User: The target is a sulfur transfer protein involved in thiamine biosynthesis, from Methanolobus.

Target sequence: MNVILPNGDIQELAMGPLTVVELLQHLGISLGEVLVSKNKCIIPEDSILENGDNVRIMQVIFGG

Starting antibody Fv, numbered sequentially along each chain: VH: QVQLQESGPGLVKPSETLSLTCAVSGYSISSGSHWGWIRQPPGKGLEWIGSIYRVGYLFYNPSLKSRVTISVDTSKNQFSLKLSSVTAADTAVYYCAGFTEPGWTPHNWGQGTLVTVSS VL: QSVLTQPPSVSAAPGQKVTISCSGSSSILEISGVSWYQQLPGTAPKLLIYDDSKRASGIPDRFSGSKSGTSATLGITGLQTGDEADYYCGTRDTRDNLVFGGGTKLEIK

Computed backbone of the complex, before any changes:
């Protein structure tokens, strides 16, 4: 899968299937600090990511 | 038919806080997922300010991040922008917008409101 | 430094066709969809195209979008005097900021 990290770096990872939570744990990223998109659509943390997916991990600030 | 309308003072003094509200009609703001603000200095291009996803996830333009607050009032079906410590460089037409997937594209735009920063 | 580059102006005659280009890095354009906006004088921008080639609701098919490599293109056929406007491209950069091109003025002569 291709993963865009919150800092904008792009990594190619040969991982999957796994959940969003498992990917974030592998990358050392806190679940509460990000939203994750799969193929340009935001997905919940229990969603399955597969090898070949385009994934973007977006840094957010909680508030509003 | 989703409609968005900006409101707020058209004149703000330097160093003060610019405050705008976007009223959403024809659609429940809690049903939409992503709302935000884009501005355009007179005669210049478009600049994204920031947005809020659902009730709580904030995205800010890094160049403005320290000065921007975006909030939602679901009971009034409105969302708001505050931009602190304004200067003449913040003079622009301010648009509110609704964003949709894929890619978080601003599908719906307000009419725009000019805010002038001047002594 | 602009992430997206557009020509400052293009011109064409009524009834003809025109293309407007939007250039960016391949790393951004390969991973992010490109959108196009029309801004008629004195009005708010209106979305024409999103996700490279999808028309927004109510946009006639004489407006089209495409993307290849480091370039995206808005095509307009059957030009009308009412198409005279500024046109912007937009995308999400690698940090998910919404960024716009500098705009292209379309003149109908």
């Amino acid at each position: 899968m291709n993963v865009i990290l919150p800092n904008g770096d792009i990594q190619e990872l040969a991982m999957g299937p796994l959940t969003v939570v498992e990917l974030l744990q592998h990358l050392g990223i806190s679940l509460g600090e990000v939203l994750v998109s799969k193929n340009k659509c935001i997905i919940p943390e229990d969603s399955i990511l597969e090898n070949g997916d385009n994934v973007r991990i977006m840094q957010v600030i909680f508030g509003g | 038919q989703v409609q968005l309308q900006e409101s707020g003072p058209g004149l703000v003094k330097p160093s003060e806080t610019l405050s705008l509200t976007c009223a959403v009609s024809g659609y429940s703001i809690s049903s939409g997922s992503h709302w935000g603000w884009i501005r355009q200095p007179p005669g210049k291009g478009l600049e994204w300010i920031g947005s809020i996803y659902r009730v709580g996830y904030l995205f800010y333009n890094p160049s403005l991040k320290s000065r921007v607050t975006i909030s939602v009032d679901t009971s009034k079906n409105q969302f708001s922008l505050k931009l602190s410590s304004v200067t003449a460089a913040d003079t622009a037409v301010y648009y509110c917008a609704g964003f949709t997937e894929p890619g978080w594209t601003p599908h719906n735009w307000g009419q725009g409101t000019l805010v002038t920063v001047s002594s | 430094q602009s992430v997206l580059t557009q020509p400052p102006s293009v011109s064409a005659a009524p009834g003809q066709k025109v293309t407007i280009s939007c250039s960016g890095s391949s790393s951004i354009l390969e991973i992010s969809g490109v959108s196009w906006y029309q801004q008629l004088p004195g009005t708010a921008p209106k979305l024409l195209i999103y996700d490279d080639s999808k028309r927004a609701s109510g946009i006639p098919d004489r407006f089209s979008g495409s993307k290849s490599g480091t370039s995206a293109t808005l095509g307009i056929t059957g030009l009308q005097t009412g198409d005279e406007a500024d046109y912007y491209c937009g995308t999400r950069d690698t940090r998910d900021n919404l960024v716009f091109g500098g705009g292209t003025k379309l003149e109908i002569k």

Reply: All structures and changes in binding described here are predictions, not measurements.

User: What does heavy-chain G103->K / light-chain D51->E do? G103 shares a backbone hydrogen bond with target K40, and D51 forms a salt bridge with that lysine.

Reply: Predicted binding is much weaker, and the mutant cannot be placed reliably. A new lysine beside target K40 may be repelled, or the longer glutamate may misalign the salt bridge.

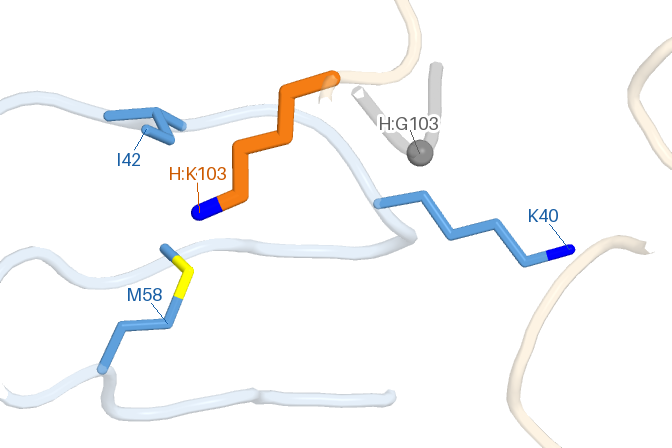
Heavy-chain G103->K overlaid on the parent's pose near target K40, I42 and M58, with the old side chain gray, the new one orange and target residues blue. Here and below, any dashes link polar atoms that lie close in one sampled model; the text goes by what most predictions agree on, which may be fewer bonds.

User: How about heavy-chain G56->D/Y60->M / light-chain G33->S/D93->E? G56 and D93 hydrogen-bond through their backbones to target G63 and R56, respectively. Y60 lies against target I61, and G33 grazes target K40.

Reply: This mutant ranks far worse. Its pose is uncertain, so no one substitution can be blamed.

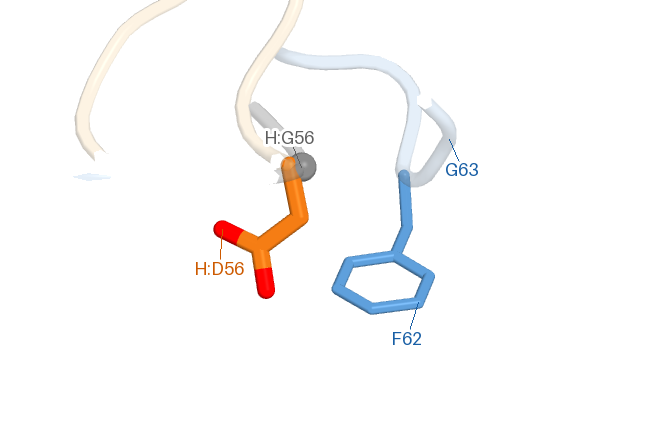
Heavy-chain G56->D overlaid on the parent's pose, beside target F62 and G63.

User: And heavy-chain G56->F/E101->L? G56 has its bond to target G63, while E101 touches target C41 and hydrogen-bonds to the backbone of target I42.

Reply: The pair is predicted to be harmful, with no dependable pose. Leucine cannot form side-chain hydrogen bonds, which may matter, but the bulky phenylalanine could also be responsible.

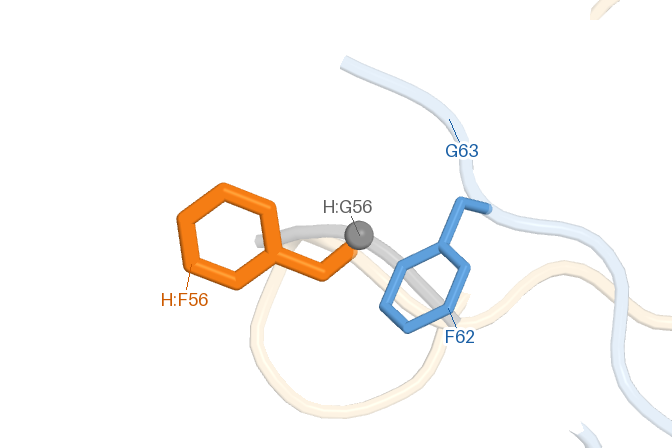
Heavy-chain G56->F near target F62 and G63.

User: What happens with heavy-chain P102->K / light-chain S32->D? P102 only brushes target K40 and C41, and S32 hydrogen-bonds to target R56.

Reply: Predicted binding is stronger, and this mutant becomes the parent. D32 forms a salt bridge with target R56, a natural partner for a carboxylate, and K102 rests against target C41. Heavy-chain V72 gains a backbone bond to target G64, while heavy-chain E101 and G103 lose their target contacts. Either substitution could account for the gain.

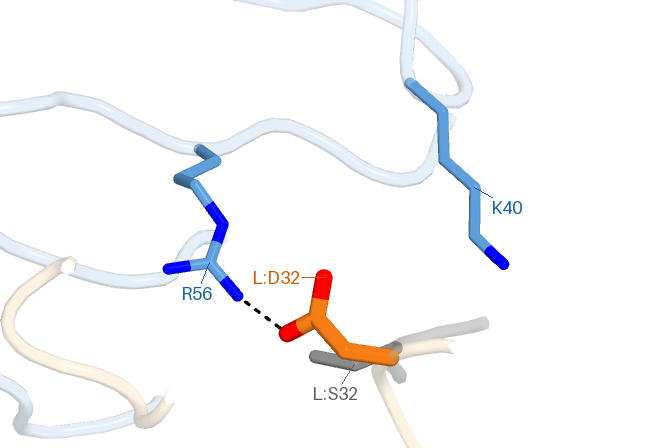
Light-chain S32->D with target K40 and R56.

User: What about light-chain G33->A/R92->E? G33 skims target K40, and R92 presses against target R56 despite their shared positive charge.

Reply: It comes out behind in the prediction. E92 makes a salt bridge with target R56, and A33 still only skims K40, so the contacts do not explain the loss. Perhaps another acid is unwelcome where light-chain D32 and D96 already engage that arginine.

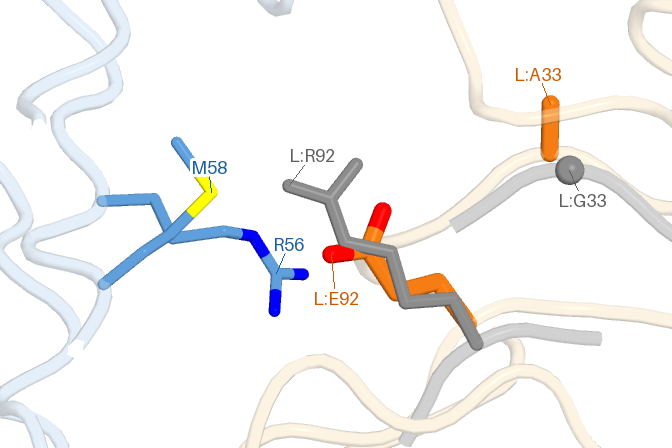
Light-chain R92->E/G33->A near target R56 and M58.

User: How does light-chain D32->R/D96->N fare? Both aspartates form salt bridges with target R56, and D96 also touches target M58.

Reply: The mutant is expected to be a much weaker binder, and its position on the target is unresolved. Removing both negative charges and adding a positive one probably makes this site inhospitable to target R56.

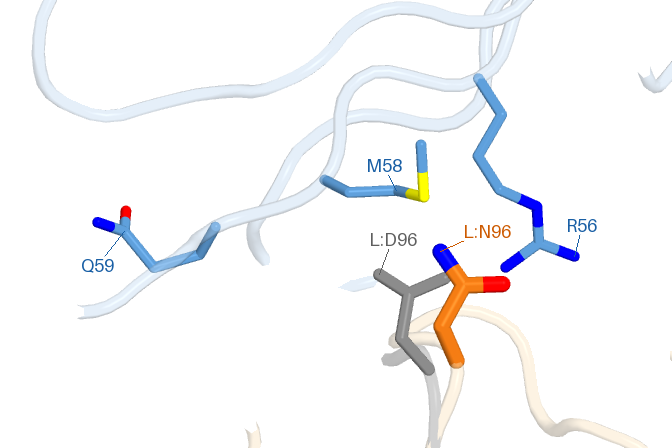
Light-chain D96->N overlaid on the parent's pose, with target R56, M58 and Q59.

User: Consider heavy-chain G56->A / light-chain S27->M/I31->W/D93->E. G56 and D93 make their backbone bonds to target G63 and R56. S27 grazes target I10, and I31 sits against target I4 and I10.

Reply: It ranks far worse and yields no trustworthy complex. Tryptophan may be too large for the patch that isoleucine covers, though D93->E also appeared in an earlier mutant that fell far behind.

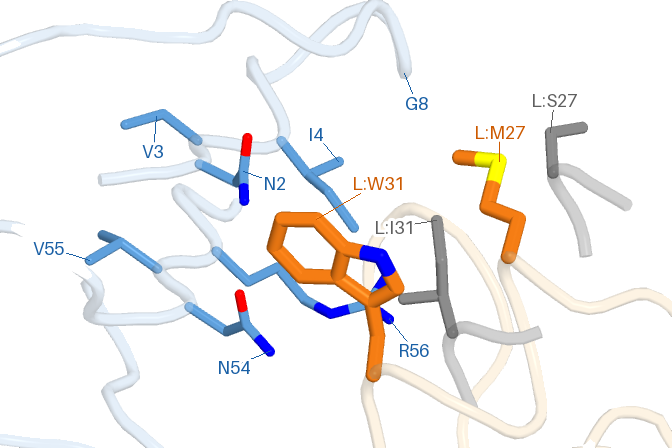
Light-chain I31->W/S27->M with target residues including I4, G8 and R56.

User: What of heavy-chain Y57->F / light-chain D93->S? Y57 lies on target L35 and V60, and D93 has its backbone bond to target R56.

Reply: Predicted binding is much weaker, with no settled pose. Phenylalanine keeps the aromatic ring, so suspicion leans toward D93->S. The aspartate side chain might hold its loop in shape for the backbone bond.

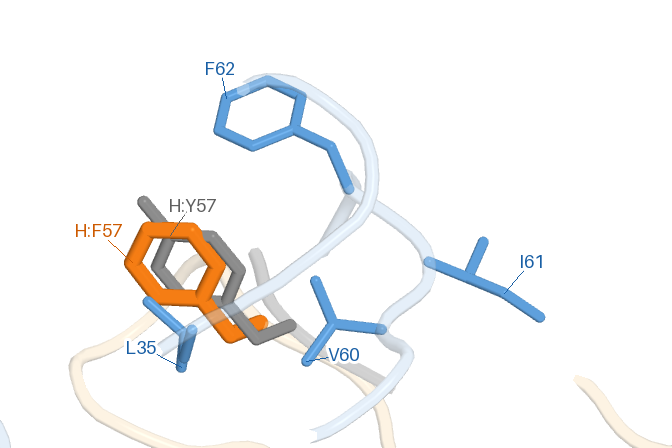
Heavy-chain Y57->F among target L35, V60, I61 and F62.

User: And heavy-chain H34->Y/V55->G / light-chain L29->I/D32->S? Only D32 has a steady target contact, its salt bridge to R56.

Reply: This set is predicted to be very harmful, and the binding mode is unclear. Serine gives up the charge pairing, but the starting design held a pose with serine there, so the other substitutions may contribute by disturbing the loops.

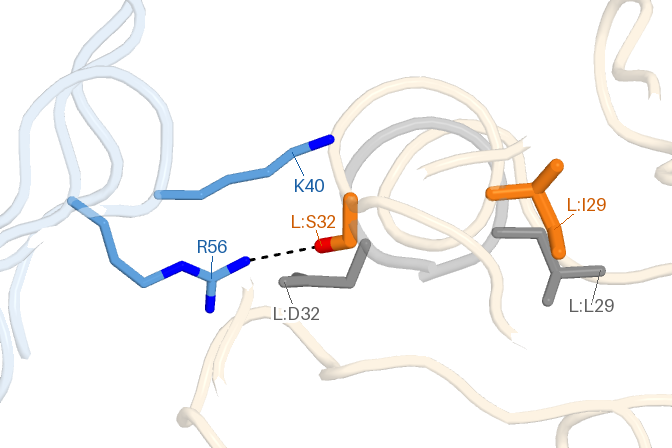
Light-chain D32->S/L29->I with target K40 and R56.

User: What does heavy-chain Y57->Q/F59->Y give? Y57 covers target L35 and V60, and F59 also touches V60.

Reply: The mutant comes out far behind in the prediction, without a reliable pose. Both substitutions add polarity against a hydrophobic surface, and glutamine removes a ring, which plausibly spoils the packing.

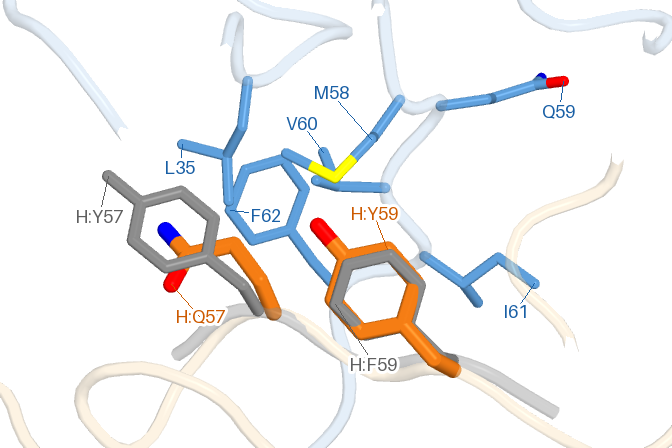
Heavy-chain Y57->Q/F59->Y facing target L35, M58, V60 and F62.

User: How about heavy-chain T100->D/G103->D? Neither residue touches the target consistently in the parent.

Reply: The pair is predicted to be helpful and is carried forward. Neither aspartate makes a steady target contact, and light-chain I31 loses touch with target I4, so contacts do not explain the gain. A change in the shape or charge of CDR-H3 is one possibility.

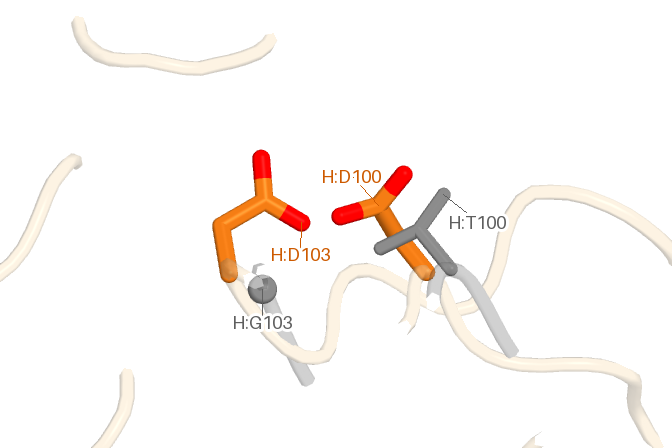
Heavy-chain T100->D/G103->D, with no target residue close enough to be drawn.

User: What about heavy-chain Y57->F / light-chain D96->W? In this parent Y57 meets target L35, V60 and F62, while D96 pairs with target R56 and touches target M58.

Reply: It ranks worse. F57 keeps the tyrosine's contacts, and W96 lies against target R56 and M58 without a salt bridge, which is the likelier cost. Elsewhere, heavy-chain K102 and light-chain R92 lose their target contacts, while heavy-chain W104 reaches target I42 and light-chain T94 gains a backbone bond to target R56.

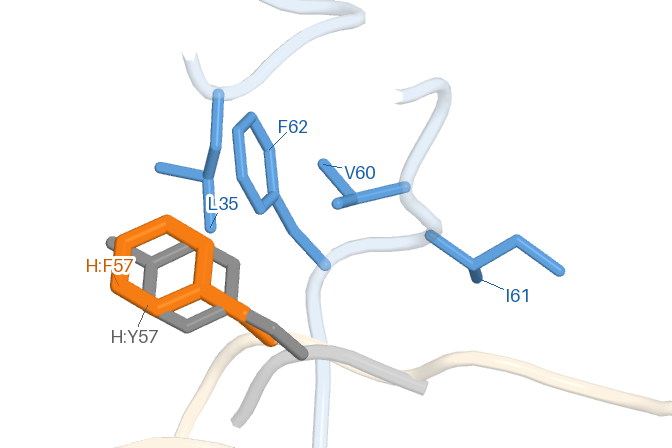
Heavy-chain Y57->F with target L35, V60, I61 and F62.

User: Take heavy-chain G56->R/K102->P / light-chain R92->Q/R95->E. G56 bonds to target G63, K102 rests on target C41, and R92 on target R56. R95 touches target N7 and hydrogen-bonds to its backbone.

Reply: Predicted binding is much weaker. The new heavy-chain arginine keeps the G63 bond and adds contact with target F62, and Q92 still touches target R56. However, P102 leaves C41, E95 loses its hold on N7, and heavy-chain V72 loses its bond to target G64. These losses may outweigh the additions. Glutamate, unlike arginine, cannot donate a side-chain hydrogen bond to a backbone carbonyl.

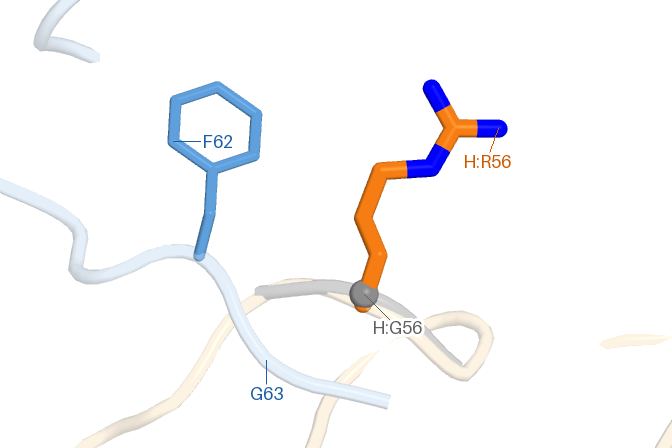
Heavy-chain G56->R beside target F62 and G63.

User: What happens with heavy-chain H34->L/G56->E/L58->A/F99->I? H34 and F99 have no steady target contact. G56 bonds to the backbone of target G63, and L58 bonds to the backbone of target I61 while leaning on I61 and G63.

Reply: This mutant is expected to be a much stronger binder and becomes the parent. E56 and A58 keep the backbone bonds, though alanine gives up the leucine's packing. L34 and I99 make no steady target contact. Heavy-chain F59 gains contact with target M58, and heavy-chain V72 loses its bond to target G64. These shifts hardly explain so large a gain. The loops may sit better, but no single substitution can be credited.

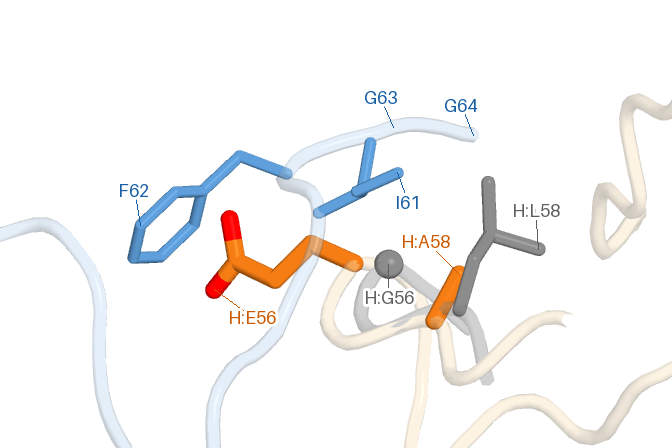
Heavy-chain L58->A/G56->E along target I61, F62, G63 and G64.

User: And heavy-chain I52->V / light-chain T94->Y? I52 has no consistent target contact here, while T94 touches target G8 and hydrogen-bonds to its backbone.

Reply: It comes out far behind in the prediction. V52 stays clear of the target, and Y94 touches G8 without the hydrogen bond. Light-chain I31 also loses target I10, and light-chain R95 no longer nestles against target N7. The large ring may displace this edge of the interface.

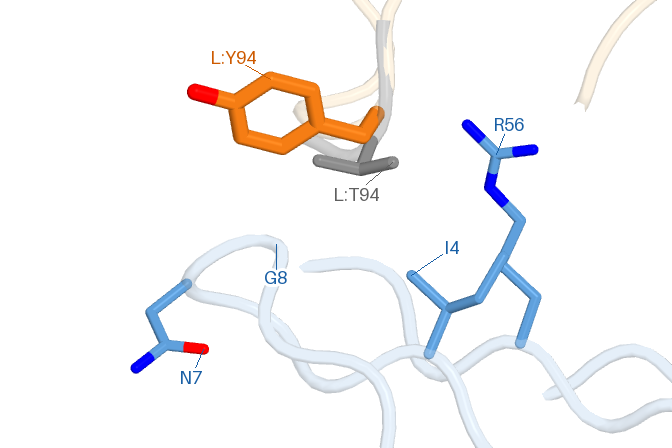
Light-chain T94->Y with target I4, N7, G8 and R56.

User: What does heavy-chain E56->G/K102->P do? E56 has the backbone bond to target G63, and K102 lies against target C41.

Reply: Restoring these starting residues is predicted to be very harmful. G56 keeps the bond, but P102 again leaves C41 and merely brushes target K40. New contacts from heavy-chain F59 to target L35 and heavy-chain E101 to target I42 do not compensate. Lysine's reach may matter, although glycine could also loosen CDR-H2.

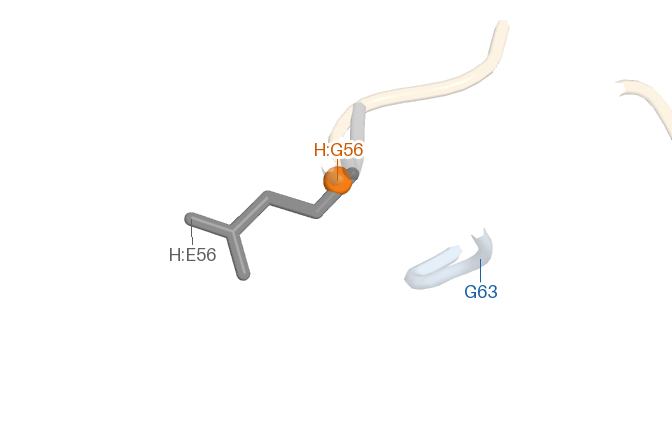
Heavy-chain E56->G next to target G63.

User: How about light-chain R92->G/T94->S? R92 lies against target R56, and T94 has its contact and hydrogen bond with target G8.

Reply: The mutant ranks far worse. G92 has no steady target contact, and S94 touches G8 but loses the hydrogen bond despite keeping a hydroxyl. Light-chain I31 shifts from target I10 to I4. Threonine's methyl group may orient its hydroxyl, and R92 may supply packing or loop support that offsets its charge.

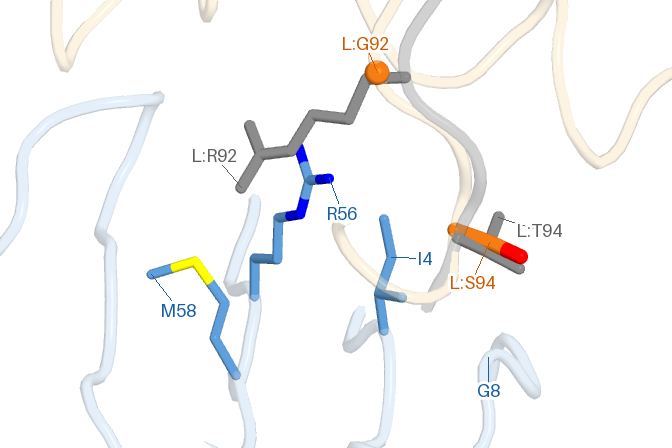
Light-chain T94->S/R92->G near target I4, G8, R56 and M58.

User: What about heavy-chain Y53->I / light-chain D96->K? Y53 covers target L35 and I42, and D96 pairs with target R56 while touching target M58.

Reply: Predicted binding is much weaker, and no credible pose emerges. Lysine probably turns attraction to target R56 into repulsion, and isoleucine may cover less of the hydrophobic patch than tyrosine does.

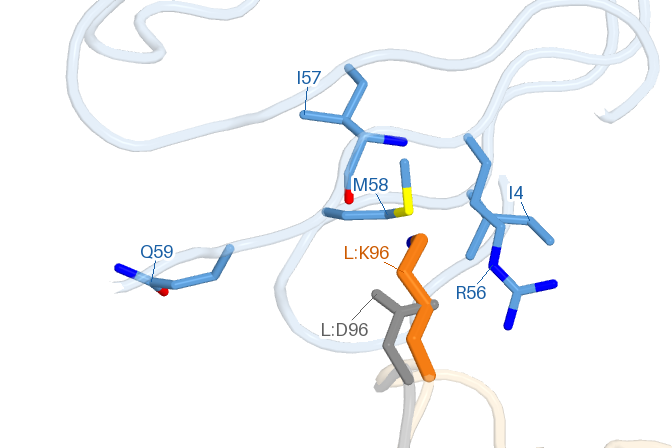
Light-chain D96->K overlaid on the parent's pose, with target I4, R56, I57, M58 and Q59.

User: Which design is best overall, and what does this target want from a binder?

Reply: The best carries heavy-chain H34->L/G56->E/L58->A/F99->I/T100->D/P102->K/G103->D / light-chain S32->D. It ranks far better than the start, and its predicted interface is confident.

Its sequence is: VH: QVQLQESGPGLVKPSETLSLTCAVSGYSISSGSLWGWIRQPPGKGLEWIGSIYRVEYAFYNPSLKSRVTISVDTSKNQFSLKLSSVTAADTAVYYCAGIDEKDWTPHNWGQGTLVTVSS VL: QSVLTQPPSVSAAPGQKVTISCSGSSSILEIDGVSWYQQLPGTAPKLLIYDDSKRASGIPDRFSGSKSGTSATLGITGLQTGDEADYYCGTRDTRDNLVFGGGTKLEIK

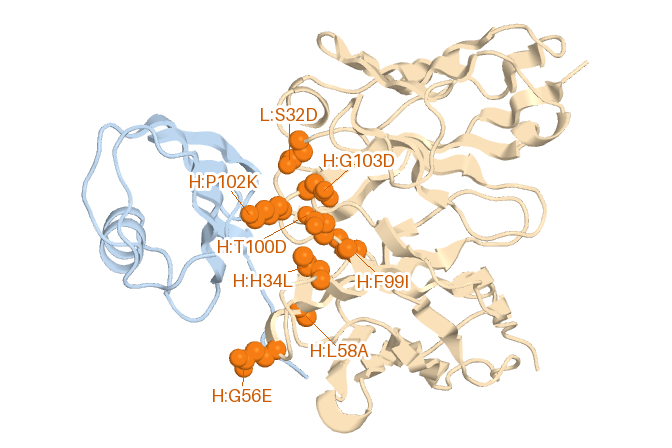
The whole final complex, with the target pale blue, the binder pale orange and side chains that differ from the start as orange spheres.

The predictions favor acidic side chains at light-chain 32 and 96 to pair with target R56, alongside light-chain D93 and its backbone bond. They also favor keeping light-chain R92, despite its charge. Light-chain T94 and R95 supply hydrogen bonds to the backbone of target G8 and N7, and light-chain I31 provides hydrophobic contact with target I10.

On the heavy chain, aromatic Y53, Y57, F59, Y60 and W104 cover the hydrophobic surface of target L35, I42, M58, V60, I61 and F62. Heavy-chain E56 and A58 make backbone bonds to target G63 and I61, so position 58 does not appear to need a large side chain, and heavy-chain K102 reaches target C41.

Since substitutions came in groups, the lessons for individual positions remain inferences. The predictions argue against removing or reversing the negative charges around target R56, adding another at light-chain 92, replacing light-chain T94 with tyrosine or serine, making heavy-chain 57 and 59 more polar, and returning heavy-chain 102 to proline.